# Editing a nanobody against a DUF2442 domain-containing protein

The nanobody covered a patch of a DUF2442 domain-containing protein where strands, a loop and neighbouring helices brought together aromatic rings, acidic side chains and exposed backbone.

Target sequence: MGQQKKAQLLTVTAAVYVTDNTLRITFSNGEERLLDFTPLMQQGICRKLQDKNYFKSFTLDPFTIDWNNEIGFASEYLYEQSVRL

Starting nanobody: EVQLVESGGGLVKPGGSLRLSCAASGFTFSSYAMAWFRQAPGKEREFVSKIDTGGSTEYADSVKGRFTISRDNAKNSLYLQMNSLRAEDTAVYYCARIVQTGIFIRKIWGQGTLVTVSS

The predicted pose of the binder on its target:
Amino acid sequence: MGQQKKAQLLTVTAAVYVTDNTLRITFSNGEERLLDFTPLMQQGICRKLQDKNYFKSFTLDPFTIDWNNEIGFASEYLYEQSVRL
Amino acid sequence: EVQLVESGGGLVKPGGSLRLSCAASGFTFSSYAMAWFRQAPGKEREFVSKIDTGGSTEYADSVKGRFTISRDNAKNSLYLQMNSLRAEDTAVYYCARIVQTGIFIRKIWGQGTLVTVSS
Repeated sequence: MGQQKKAQLLTVTAAVYVTDNTLRITFSNGEERLLDFTPLMQQGICRKLQDKNYFKSFTLDPFTIDWNNEIGFASEYLYEQSVRL
Repeated sequence: EVQLVESGGGLVKPGGSLRLSCAASGFTFSSYAMAWFRQAPGKEREFVSKIDTGGSTEYADSVKGRFTISRDNAKNSLYLQMNSLRAEDTAVYYCARIVQTGIFIRKIWGQGTLVTVSS
């Protein structure tokens, strides 16, 4: 009964391609994290991320890492799935 | 048909004020977070301000204290009050509807309104 999760306003402030299907992502709380997108490339339109040129073409805003306004993952989700460096 | 139509841009001197409006139609306005972005010539579109469905707001550091985002759900309208304008605020300003479906985010853009801050 005493457990409470408070919403945190985490935004993505930087992202760089590292290798394979992995980006290094910097969040507004100062953390740098790695995310392997391989599990996320397996369904539907997200299969486009398997093309390295497409994968590397991402752009950034506080809400999401965005590929061509076709694929964008919520910042909170990116944080939850990533691992701290 | 979802439409976002920005208005209120224009030429203003440094230190001046403008109020931007975004008229929304074709969706349940009150159910979505809304945002303003801007794009200066030759630069990428950048975040300015966001307001969620509960009215909680967020601002880029460069505009905090000068800009105020607000919404009027009865009028399906989003606003940006811009005070103490500076030359670096010159840009096309875009209204955006923020759509989250599960883990995915999409932004639905208006056509933009130009703000020019110049002597």

Structures and effects on binding were all computed rather than measured, and are best read as a prediction model's plausible guesses. Numbering runs sequentially along each chain and follows no antibody scheme.

In the starting model, binder A35, F37, F47, K50 and I98 surrounded target F63. The binder's CDR3 loop laid I103, F104 and I105 along target G72 to A74, and its K107 paired with target D61. This nanobody was the first working design, the best so far on which each candidate was built and against which it was judged.

## Candidate 1: K107N

For the K107N variant, the predicted strength of binding shrank sharply. Binder K107 had rested against target D61 and formed a salt bridge with it. Asparagine is shorter and neutral, so it presumably could not replace that pairing, and the variant had no reliable placement on the target.

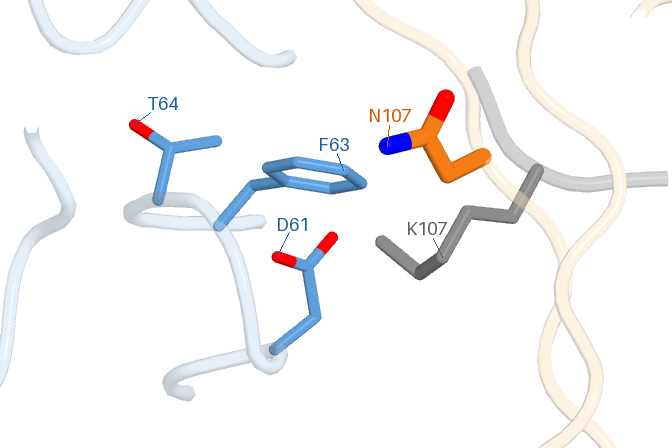
K107N beside target D61, F63 and T64, with the old side chain gray, the new one orange and target residues blue. Dashes in these pictures mark polar contacts in a single prediction; only those that persist from model to model count as bonds in the text.

## Candidate 2: K107M

Due to K107M, the modelled interaction was severely undermined, and no dependable pose emerged. Methionine has much of lysine's length and flexibility but no charge. This suggested that reaching target D61 was not enough without the salt bridge.

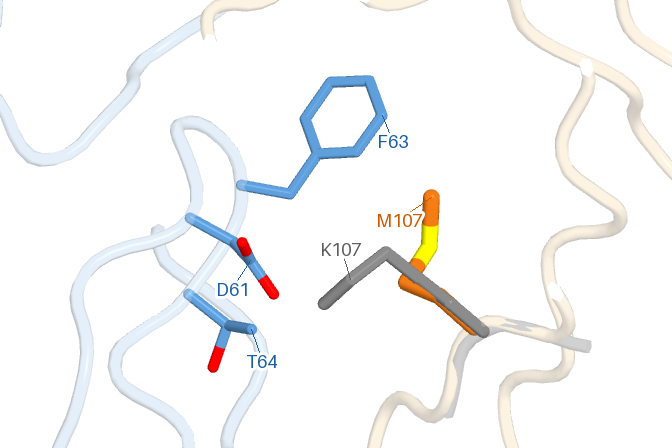
K107M with target D61, F63 and T64.

## Candidate 3: I105F

Logged I105F. Predicted affinity for the target: worsened. Binder I105 had nestled against target T64 and A74 while its backbone hydrogen-bonded to that of G72. The larger phenyl ring may have crowded this spot, although the new pose was too uncertain to show it.

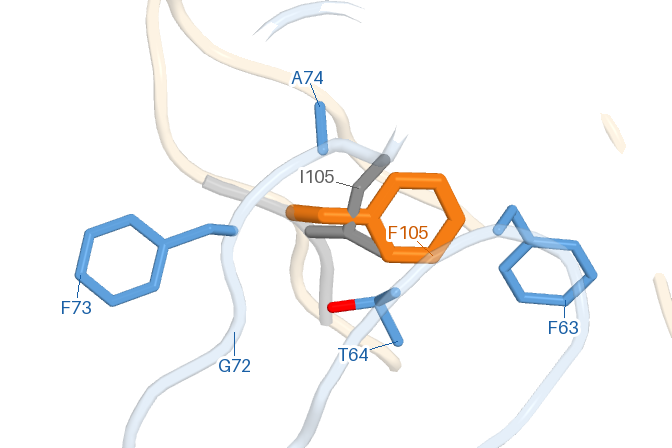
I105F among target F63, T64, G72, F73 and A74.

## Candidate 4: I103P

Following I103P, computed affinity increased relative to the working design. Binder I103 had touched target F73 and Y77 and shared a backbone hydrogen bond with A74. Proline kept the bond and the Y77 contact but gave up F73.

Proline has no amide hydrogen, yet its carbonyl can still accept a hydrogen bond. The contacts alone did not explain the gain; possibly the branched isoleucine had sat awkwardly here. I103P was carried forward into the working design.

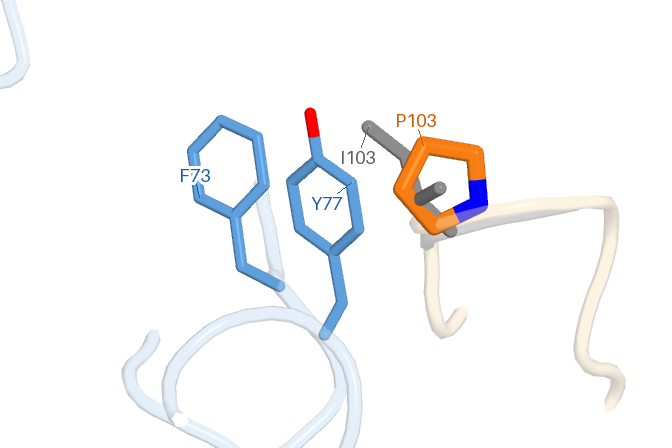
I103P next to target F73 and Y77.

## Candidate 5: F104P

For the F104P variant, the expected strength of binding fell steeply. The ring of binder F104 had lain against target C46, in a helix, and F73, in a strand. Proline probably could not span that hydrophobic surface and may also have bent CDR3. The complex could not be modelled with confidence.

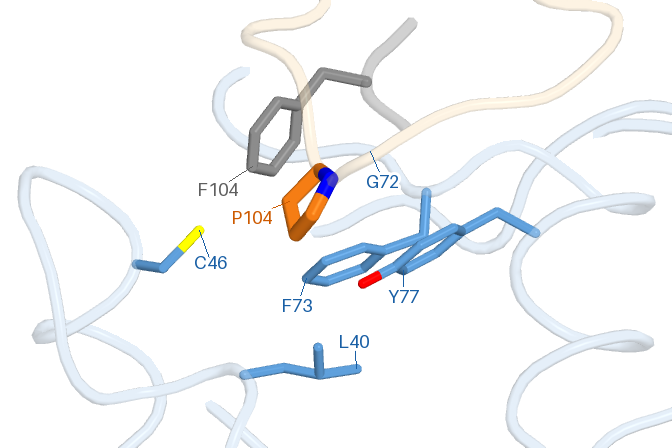
F104P with target L40, C46, G72, F73 and Y77.

## Candidate 6: S56R

With S56R, the predicted interaction was essentially undisturbed. Binder S56, in CDR2, had made no consistent contact, and arginine only grazed target Q4 and L9. Elsewhere, binder E58 lost its contact with target P62. Position 56 appeared peripheral, and the edit was not kept.

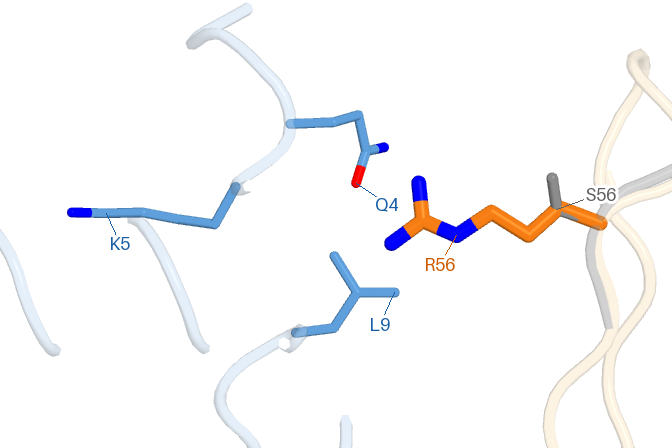
S56R near target Q4, K5 and L9, with the old binder laid onto the new pose.

## Candidate 7: P103H

Logged P103H. Computed affinity for the target: maintained. Like proline, histidine leaned on target Y77 and held the backbone bond to A74, though binder E58 left target P62. Proline's rigidity therefore seemed dispensable. With no clear gain, the working design retained P103.

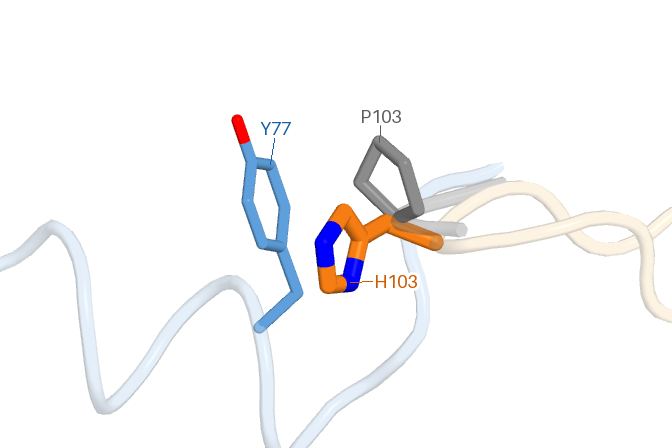
P103H beside target Y77.

## Candidate 8: F104G

Predicted affinity following F104G dropped far below that of the working design, and the binder's placement became uncertain. Glycine removed the whole side chain that had covered target C46 and F73. Since rigid proline and flexible glycine both fared badly, the missing ring was the likelier common cause.

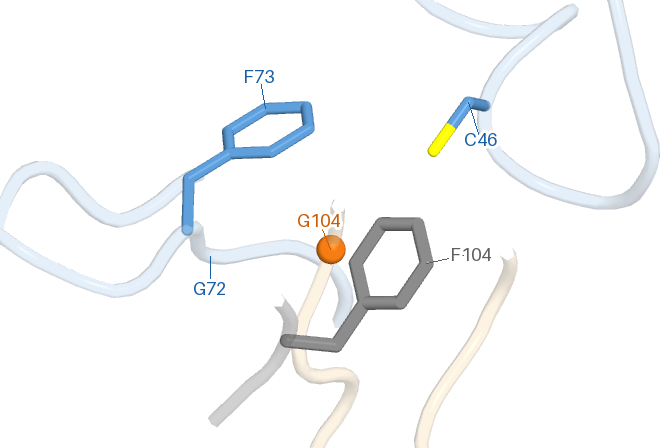
F104G with target C46, G72 and F73.

## Candidate 9: I105Y

For the I105Y variant, the modelled strength of binding shrank greatly, with no trustworthy pose. In the working design, binder I105 touched target F63 as well as T64 and A74. Tyrosine extends phenylalanine by a hydroxyl, and was plausibly too bulky to fit there while the backbone stayed bonded to target G72.

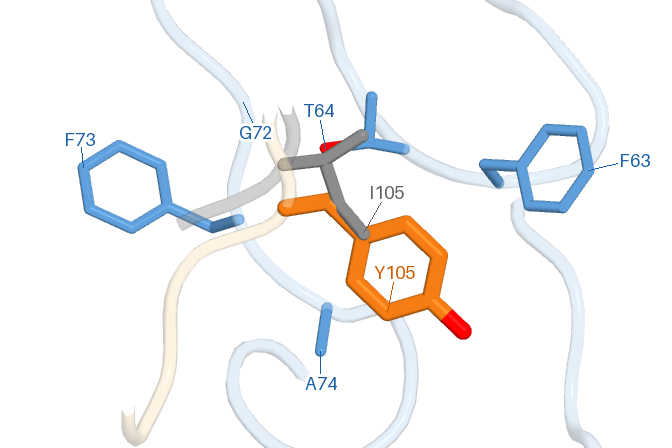
I105Y among target F63, T64, G72, F73 and A74.

## Candidate 10: I105P

Due to I105P, the predicted interaction was badly undermined. Binder I105 had been tied to target G72 by a backbone hydrogen bond. Proline cannot donate such a bond and restricts the backbone's shape, so it may have broken the pairing. No firm pose was available to check this.

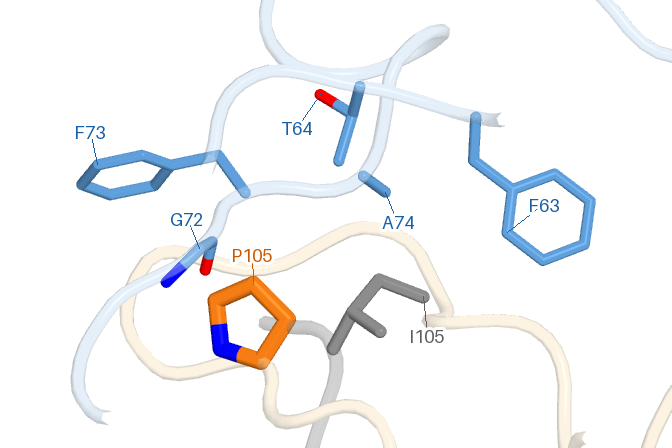
I105P with target F63, T64, G72, F73 and A74.

## Candidate 11: K107R

Logged K107R. Expected affinity for the target: maintained. In the working design, binder K107 formed salt bridges with target D61 and D66 and lay against F63. Arginine preserved the bridges, rested on D66 instead of F63, and added a hydrogen bond to target N69 involving the backbone. Binder E58 lost touch with target P62.

Either positive side chain seemed to suit this acidic patch, and the working design kept lysine.

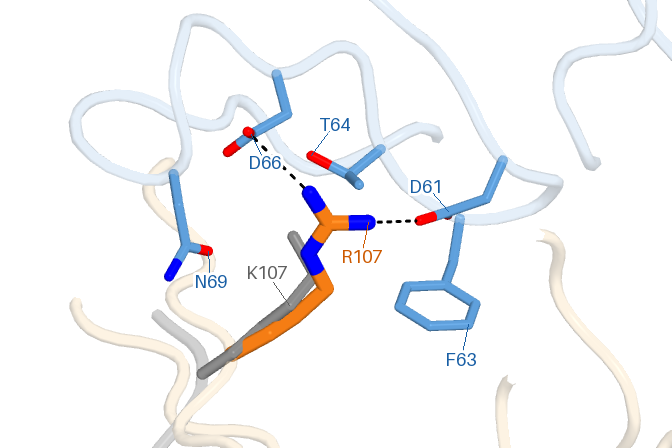
K107R with target D61, F63, T64, D66 and N69.

## Candidate 12: K107Y

Following K107Y, computed affinity decreased sharply against the working design, and the model settled on no convincing arrangement. Tyrosine offered a ring and a hydroxyl, but apparently neither could stand in for lysine's salt bridges to target D61 and D66.

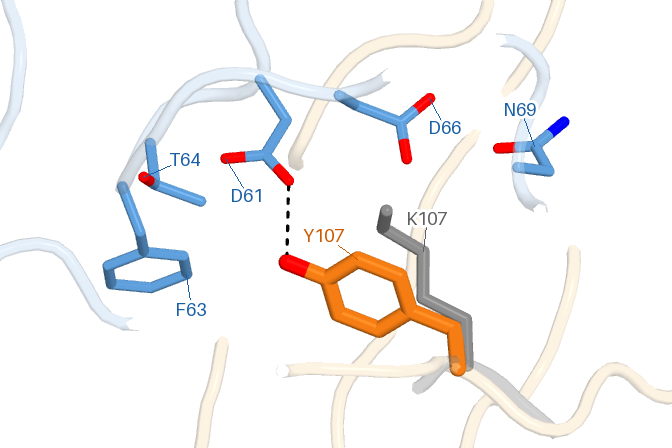
K107Y near target D61, F63, T64, D66 and N69.

## Candidate 13: F104L

For the F104L variant, the predicted strength of binding shrank, though less than with proline or glycine. Leucine is hydrophobic and might have preserved some contact with target C46 and F73, but it lacks phenylalanine's broad, flat face. An uncertain pose left this reading tentative.

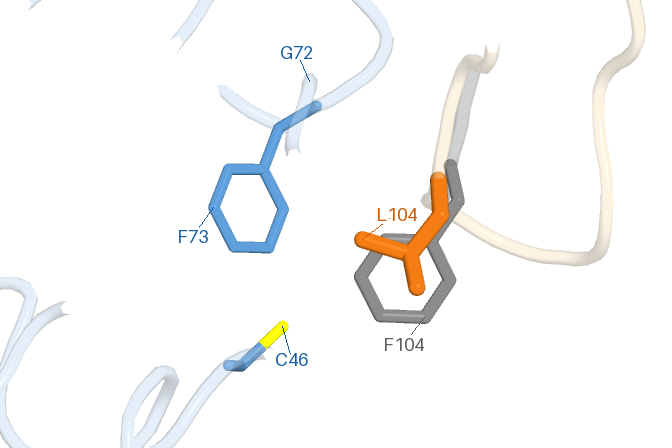
F104L beside target C46, G72 and F73.

## Candidate 14: I98T

Due to I98T, the modelled interaction was heavily undermined, leaving no reliable binding geometry. Binder I98, near the start of CDR3, had been part of the cluster around target F63. Threonine is similarly branched but smaller and polar, which probably made it a poorer neighbour for that ring or a weaker support for the loop.

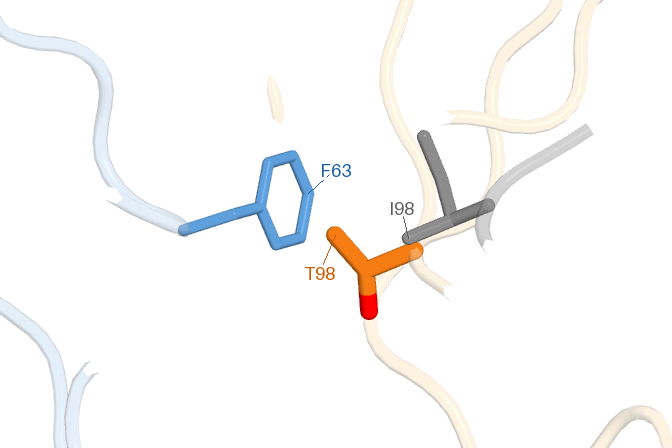
I98T next to target F63.

## Candidate 15: K107L

Logged K107L. Predicted affinity for the target: much worsened. Leucine might in principle have touched target F63 as lysine had, but it could not form salt bridges with D61 and D66. As with the other neutral replacements here, the binder could not be placed with confidence.

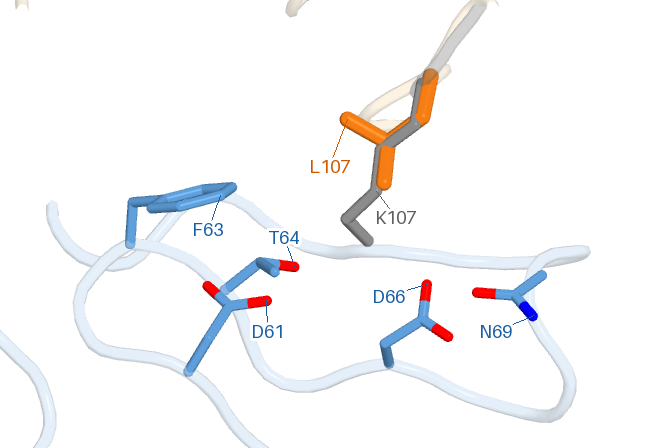
K107L laid onto the earlier design's pose, with target D61, F63, T64, D66 and N69.

## Candidate 16: P103E

Following P103E, expected affinity stayed about level with the working design, although the pose shifted. Glutamate kept the backbone bond to target A74 and the contact with Y77, and also reached F73. Binder position 103 thus appeared to tolerate quite different chemistries, including a negative charge. The edit was not adopted.

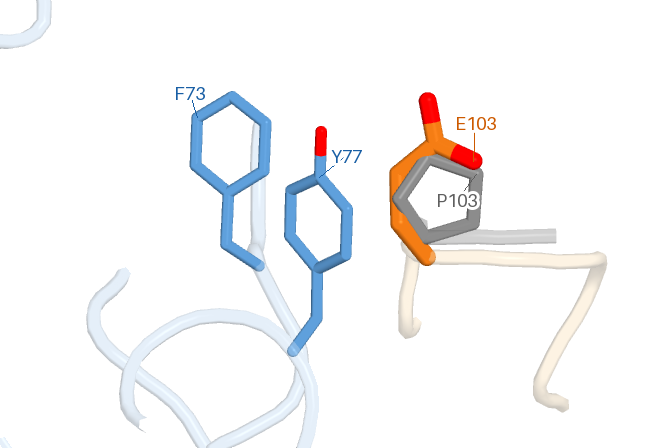
P103E beside target F73 and Y77.

## Candidate 17: I105H

For the I105H variant, the predicted strength of binding grew greatly. Histidine had the same partners as isoleucine, lying against target F63, T64 and A74 and keeping the backbone bond to G72. The differences lay elsewhere. Binder Q100 gained a contact with target A74 and a hydrogen bond to E76, binder E58 moved from target P62 to F63, and binder F37 and I98 no longer touched F63.

Histidine's ring is smaller than those of phenylalanine and tyrosine, and its polarity may suit a site beside a threonine and exposed backbone. It possibly let CDR3 settle differently, but the contacts did not single out which change mattered. I105H joined I103P in the working design.

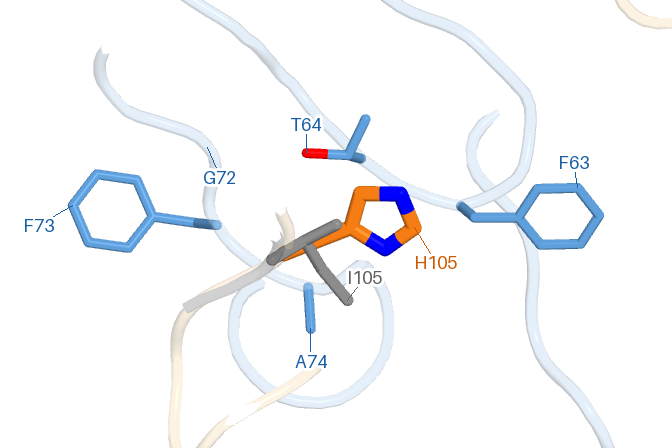
I105H among target F63, T64, G72, F73 and A74.

## Candidate 18: F104H

Due to F104H, the computed interaction was severely undermined, and no credible pose remained. Binder F104 had still been covering target C46 and F73. Histidine kept a flat ring, but a smaller and more polar one, which presumably matched that hydrophobic surface poorly. The residue that had helped at position 105 did not suit its neighbour.

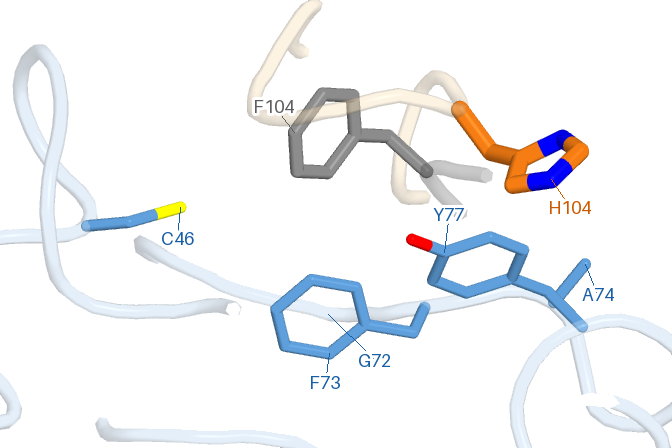
F104H with target C46, G72, F73, A74 and Y77.

## Candidate 19: P103G

Logged P103G. Modelled affinity for the target: greatly worsened. Binder P103 had supplied a contact with target Y77 and a backbone bond to A74. Glycine could in principle make that bond, but every other residue tried here also had a side chain against Y77. Losing it, or loosening the loop, may explain why no stable placement was found.

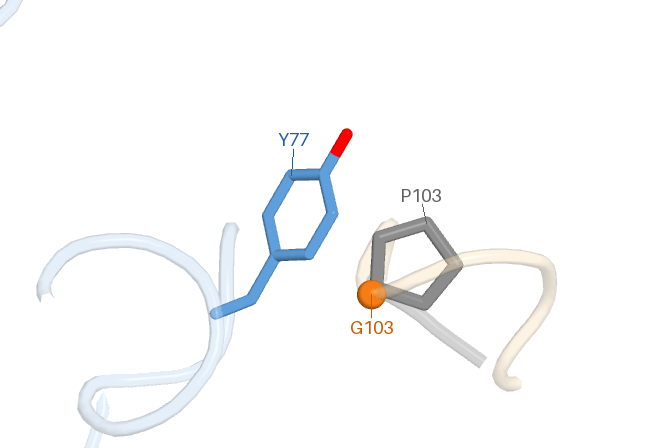
P103G next to target Y77.

## The final design and what the target wants

The best design overall was candidate 17, I103P+I105H. It was predicted to bind far better than the starting nanobody, and its interface was modelled with moderate confidence.

Final nanobody: EVQLVESGGGLVKPGGSLRLSCAASGFTFSSYAMAWFRQAPGKEREFVSKIDTGGSTEYADSVKGRFTISRDNAKNSLYLQMNSLRAEDTAVYYCARIVQTGPFHRKIWGQGTLVTVSS

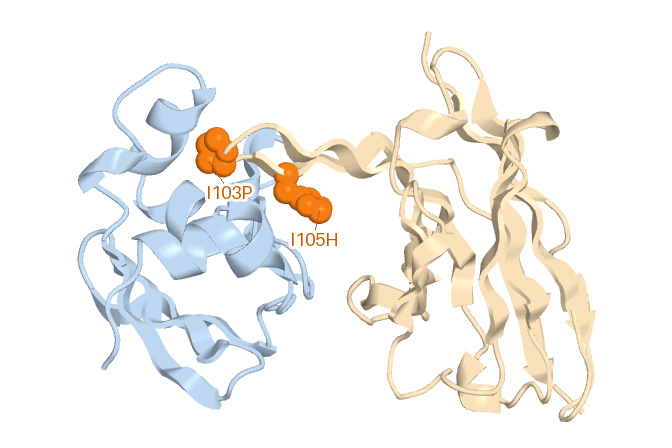
The whole final complex, with the target pale blue, the binder pale orange and the side chains of I103P+I105H as orange spheres.

The predictions favor a CDR3 whose backbone pairs with target G72 and A74, with a different kind of side chain at each step. Binder position 103 needs something to rest on target Y77: proline, histidine and glutamate served about equally, and isoleucine less well. Position 104 calls for a large hydrophobic ring over target C46 and F73, and nothing tried matched phenylalanine. At 105, the compact polar ring of histidine did best against target F63, T64 and A74. Position 107 needs a positive charge, lysine or arginine, facing target D61.

Around this core, the final model placed binder F47, K50 and E58 against target F63, binder F37 against target D61, and binder Q100 against target A74 and E76, though none of these binder positions was tested by an edit. The predictions argue against glycine at 103, smaller or more polar residues at 104, proline or six-membered aromatic rings at 105, neutral residues at 107, and threonine in place of the hydrophobic I98.